# Fitting a nanobody to a DUF3219 protein

The surface this nanobody covers has three parts: a helical stretch, an extended strand and the loop that follows it, all dotted with tyrosines. It belongs to a DUF3219 domain-containing protein from Marinococcus. All structures and binding effects here are computed, not measured.

Target sequence: MIYIDSRAFQEETLRRYDRTEEGKQLVEFTFLVTHEEYHDVTVLLYENDFNVQVGESEPFQAEILQYSTDTVNLYEPGSRSRYTLALIEKLTEEPQLFG

Starting nanobody: QVQLVESGGGLVQPGGSLRLSCAASGSDFSFYAHGWYRQAPGKQRELVAHIDSGGYPYYADSVKGRFTISRDNAKNTVYLQMNSLKPEDTAVYYCNEMPPFHGGGTVRVRPGFISWGQGTQVTVSS

Numbering runs sequentially along each chain, with no antibody scheme. At the start, the nanobody's CDR3 pairs its backbone with the target's strand and reaches the helix at Y46, while CDR2 meets the target's H39 and Y75. Each round makes one mutation in the running best nanobody, and only improvements are carried forward.

## Round 1: What does F101M do in CDR3?

Result: F101M is expected to enhance affinity greatly, and joins the running best. Like phenylalanine, methionine touches the target's L45, Y46 and Y67 and makes a backbone hydrogen bond to Y83, but it also reaches T42. A flexible chain probably fits this hydrophobic pocket better than a rigid ring.

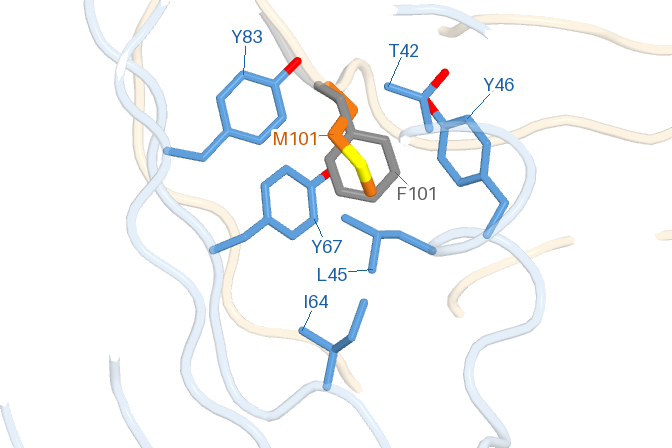
F101M (old side chain gray, new orange) among the target's T42, L45, Y46, Y67 and Y83 (blue). The close-ups each come from a single predicted structure, whose polar contacts are dashed; the discussion ignores those that don't recur across predictions.

## Round 2: How does G103E fare in CDR3?

Result: Predicted affinity falls sharply. Glycine grazes the target from T69 to V72, whereas glutamate only brushes T69 and D70. The nanobody's H102 gains a hydrogen bond to the target's Y38, but an acid near D70, or lost backbone freedom, may cost more.

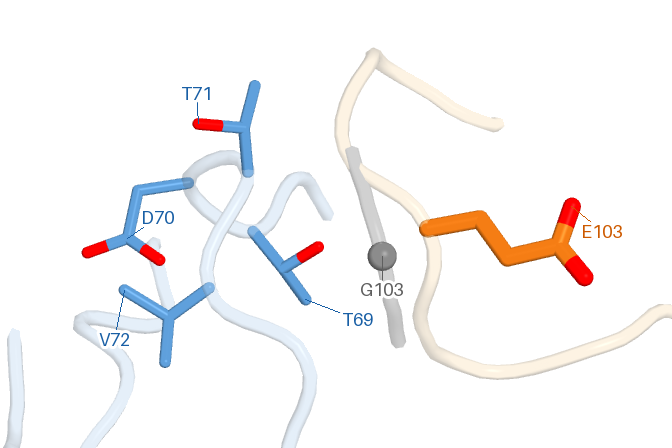
G103E beside the target's T69, D70, T71 and V72.

## Round 3: And G104S, one position along?

Result: This mutation is expected to reduce affinity. Serine keeps the backbone hydrogen bond to the target's T69 but loses glycine's backbone pairing with D70, while the nanobody's G103 picks up a bond to T69. The loop may need a shape that glycine adopts more easily.

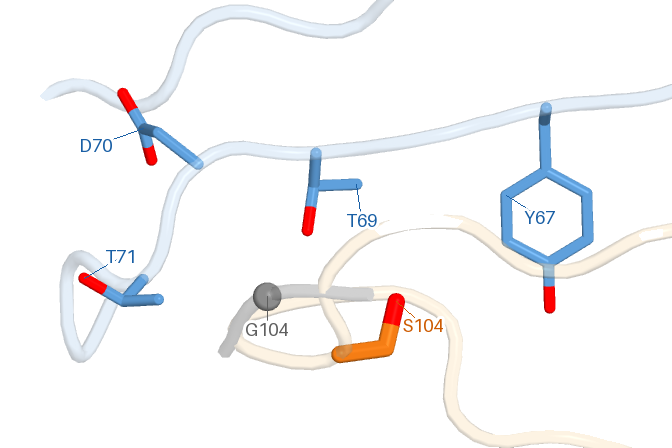
G104S near the target's T69, D70 and T71.

## Round 4: What happens with G54D in CDR2?

Result: The prediction is weaker binding. Aspartate rests against the target's Y75, which glycine only skimmed, but the nanobody's D52 stops leaning on that ring. Two nearby acids may be crowding each other.

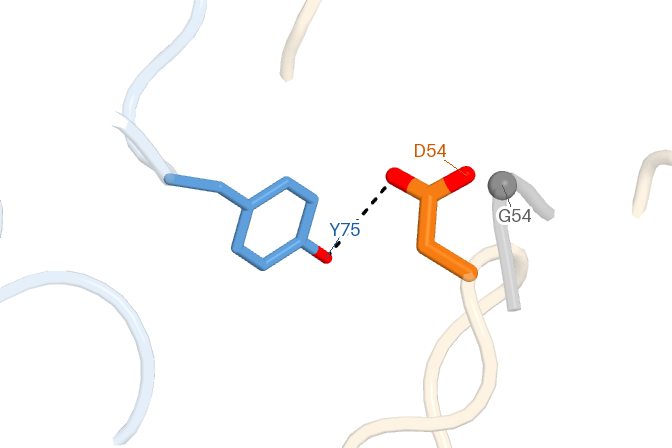
G54D next to the target's Y75.

## Round 5: How does I114E affect CDR3?

Result: Affinity is expected to drop. Isoleucine lies against the target's Y46, and glutamate hardly reaches it. A charged group is probably a poor cover for this aromatic surface.

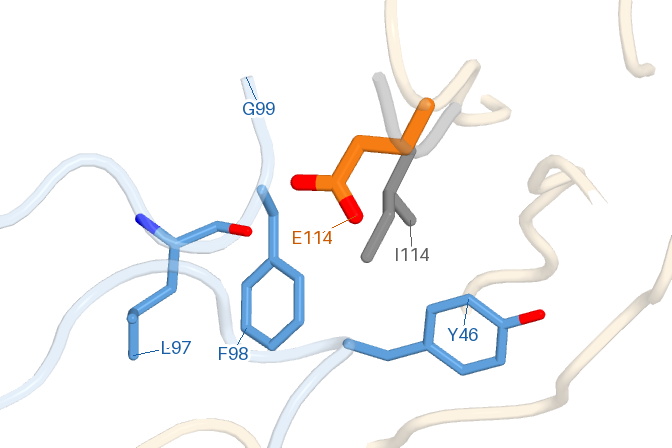
I114E with the target's Y46 and residues L97 to G99.

## Round 6: Does Y58V matter in CDR2?

Result: Expected affinity is about the same, so tyrosine stays. Valine retains contact with the target's H39 and adds V43, but gives up the hydrogen bond to D40. Elsewhere, the nanobody's H102 bonds to the target's Y38, and its I114 slips off the target's Y46. The gains and losses appear to cancel.

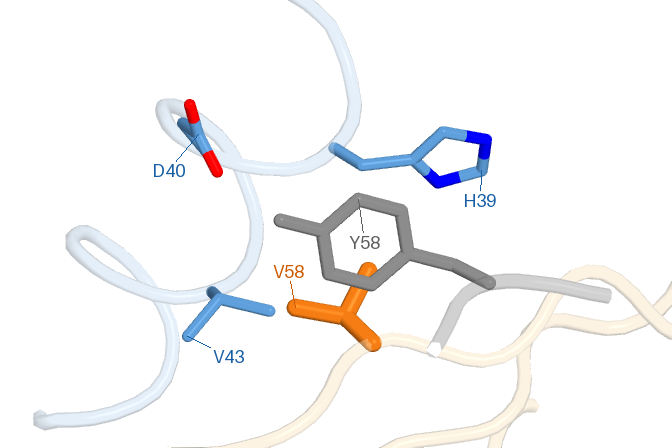
Y58V facing the target's H39, D40 and V43.

## Round 7: What comes of P100L in CDR3?

Result: A large reduction in affinity is expected. Proline's backbone hydrogen-bonds to the target's Y67. With leucine, the nanobody cannot be placed reliably, so there are no new contacts to interpret. The larger side chain may simply not fit.

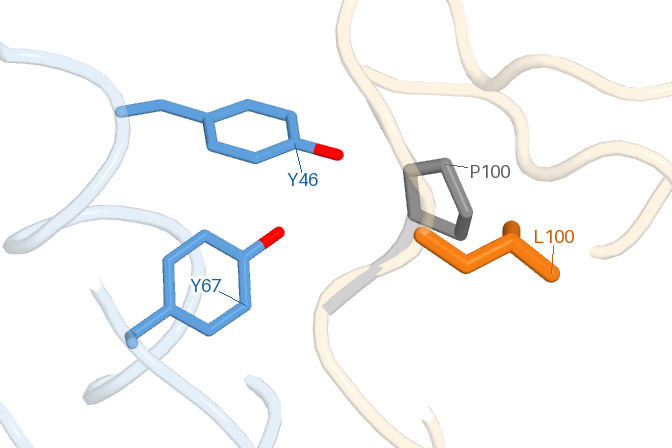
P100L near the target's Y46 and Y67.

## Round 8: What does V109P do in CDR3?

Result: V109P is expected to reduce affinity. Valine touches the target's I64 and Y67 and pairs backbones with L65; proline keeps only I64. Proline has no amide hydrogen to donate, which likely explains the broken strand pairing.

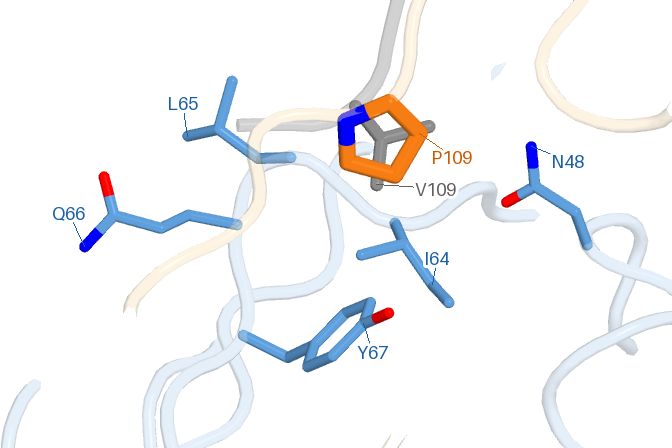
V109P along the target's strand from I64 to Y67.

## Round 9: How about G104A in CDR3?

Result: Modelled affinity declines. As with serine, the backbone bond to the target's T69 survives, the pairing with D70 goes, and the nanobody's G103 bonds to T69. Even a methyl group seems unwelcome, so serine's hydroxyl was probably not the problem.

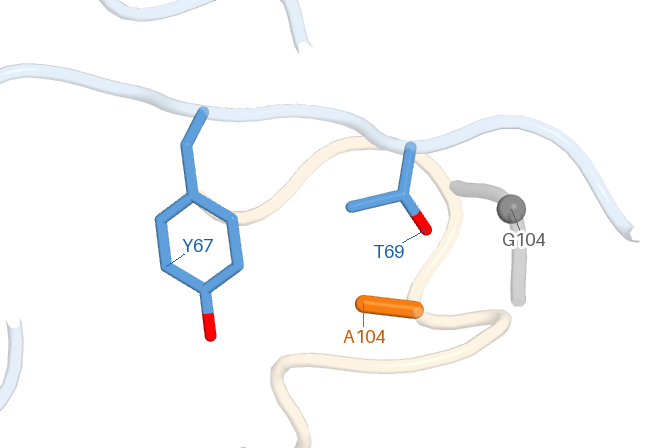
G104A near the target's Y67 and T69, with the old nanobody laid onto the new pose.

## Round 10: What is the effect of P99A in CDR3?

Result: Binding is predicted to weaken. Alanine keeps the backbone hydrogen bond to the target's Y46 and adds one to Y67, and the nanobody's F113 meets the target's I64. These contacts do not explain the loss; perhaps proline's rigidity helps shape the loop.

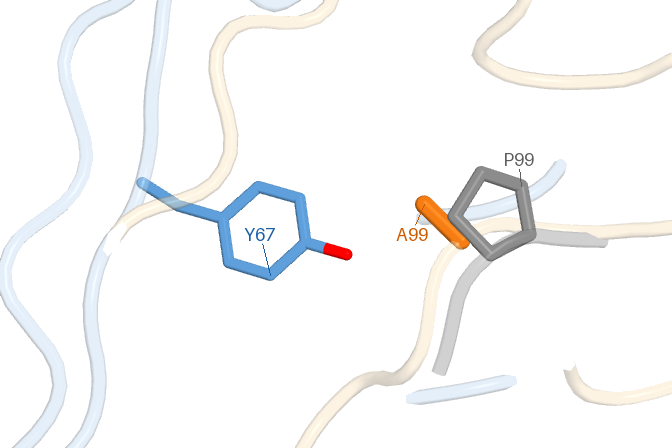
P99A beside the target's Y67.

## Round 11: Where does G105V lead in CDR3?

Result: Expected affinity rises substantially, and G105V enters the running best. Valine preserves the backbone pairing with the target's T69, adds further hydrogen bonding there and leans on Y67. The nanobody's G103 also bonds to T69. Branched valine favors strand geometry, so it plausibly steadies the pairing while covering the tyrosine.

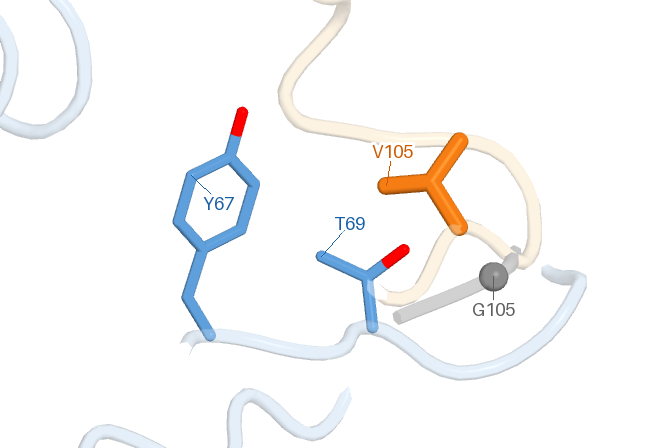
G105V with the target's Y67 and T69.

## Round 12: What changes with P100G in CDR3?

Result: Predicted affinity is essentially unchanged, and proline remains. Glycine holds the same backbone bond to the target's Y67. The nanobody gains hydrogen bonds to the target's H39, Y46 and L74, while its T106 leaves the target's Q66. Alongside leucine's result, this suggests that small size matters more here than proline's ring.

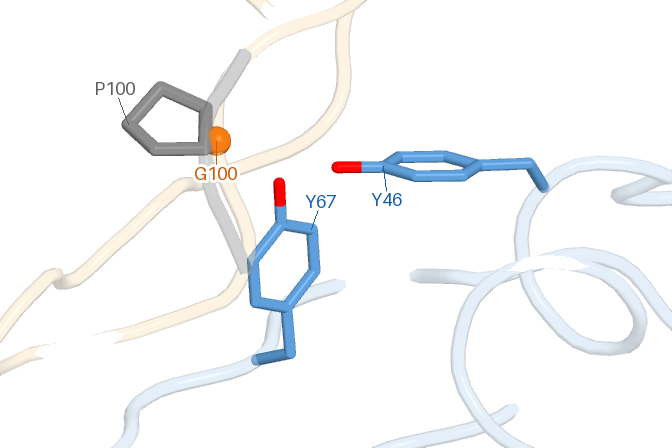
P100G near the target's Y46 and Y67.

## Round 13: How does S53Y play out in CDR2?

Result: The mutation is expected to lower affinity. Serine just reaches the target's Y75, while tyrosine finds no lasting partner. The ring adds bulk without contact, though the cause of the loss is unclear.

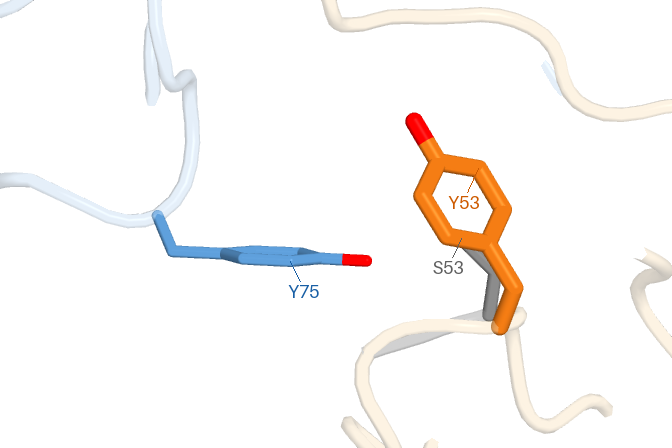
S53Y in the vicinity of the target's Y75.

## Round 14: What does M101F do with V105 in place?

Result: Restoring phenylalanine is expected to reduce affinity sharply. Side-chain contact with the target's T42 and Y83 disappears, and the nanobody's G103 and F113 lose their hold on the target's T69 and Y46, respectively. The preference for methionine persists in this background.

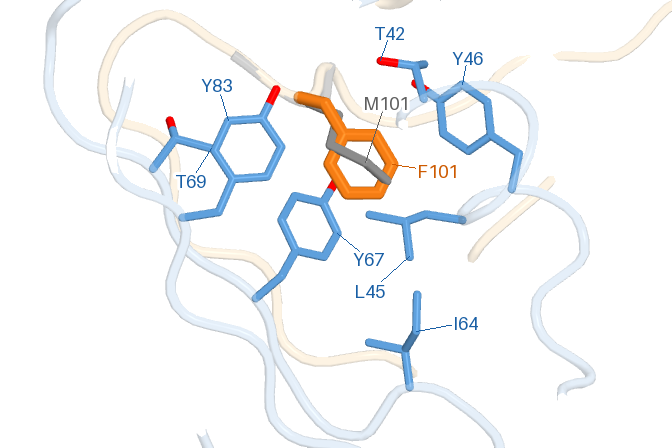
M101F among the target's T42, L45, Y46, Y67 and Y83.

## Round 15: How does G104S fare beside V105?

Result: Predicted affinity goes down again. This time serine keeps the backbone bonds to the target's T69 and D70 and touches T71, while the nanobody's H102 and V105 gain contacts. Losing the D70 bond therefore cannot be the whole story at this position. Backbone strain could fit all the substitutions tried.

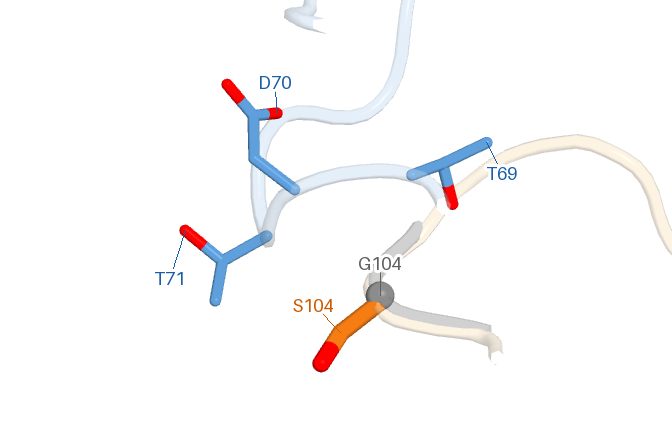
G104S alongside the target's T69, D70 and T71.

## Round 16: What does Y56W do in CDR2?

Result: Y56W is expected to enhance affinity, so the running best takes it on. Tryptophan maintains tyrosine's contacts with the target's H35, H39 and Y75 and extends to Y38. Its broader ring system likely covers more of this aromatic patch.

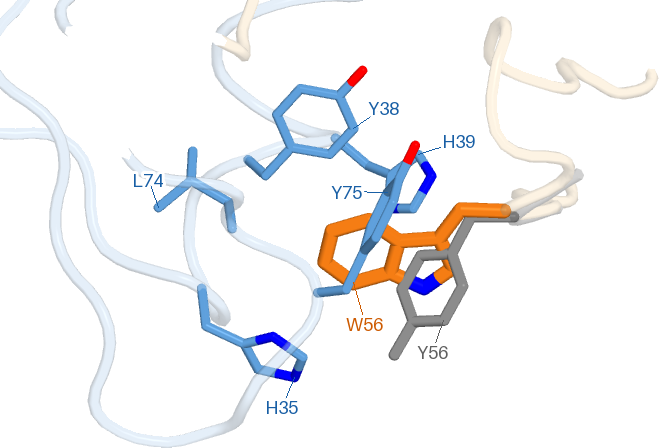
Y56W amid the target's H35, Y38, H39 and Y75.

## Round 17: How does V107L affect CDR3?

Result: Lower affinity is expected. Leucine touches the target's Y67 and pairs with its backbone just as valine does. The nanobody's H102 gains contacts, but its P99, M101 and T106 lose links to the target's Y67, Y83 and Q66, respectively. The longer side chain may nudge the loop out of place.

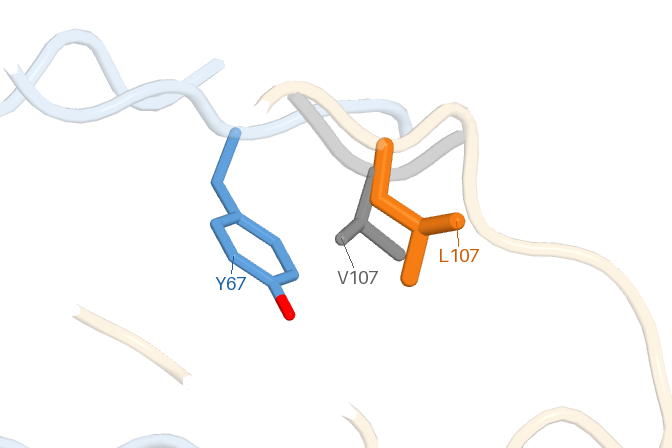
V107L against the target's Y67.

## What this target wants

The best design carries Y56W, F101M and G105V, and is predicted to bind far better than the starting nanobody, with a confidently modelled interface.

Final nanobody: QVQLVESGGGLVQPGGSLRLSCAASGSDFSFYAHGWYRQAPGKQRELVAHIDSGGWPYYADSVKGRFTISRDNAKNTVYLQMNSLKPEDTAVYYCNEMPPMHGGVTVRVRPGFISWGQGTQVTVSS

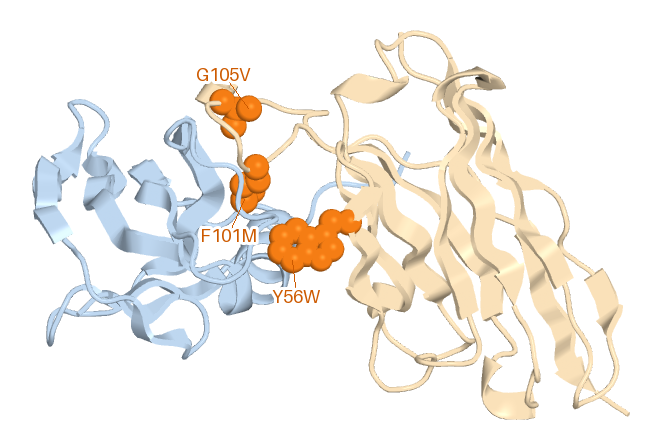
The final complex, with the target pale blue, the nanobody pale orange and the side chains of Y56W, F101M and G105V as orange spheres.

The predictions favor a CDR3 that pairs backbones with the target's L65, Y67, T69 and D70, with valines at nanobody positions 105, 107 and 109 covering Y67. They favor flexible, hydrophobic methionine at 101 for the target's pocket of T42, L45, Y46, Y67 and Y83, and nonpolar isoleucine at 114 against the target's Y46. In CDR2, a broad aromatic at 56 suits the target's H35, Y38, H39 and Y75, while 58 accepts tyrosine or valine.

The nanobody's loop shape appears equally important: the predictions favor proline at 99, proline or glycine at 100, and glycine at 103 and 104. They argue against acids at 54, 103 and 114, extra bulk at 53, 100 and 107, and proline at 109, where the backbone needs to pair with the target's strand.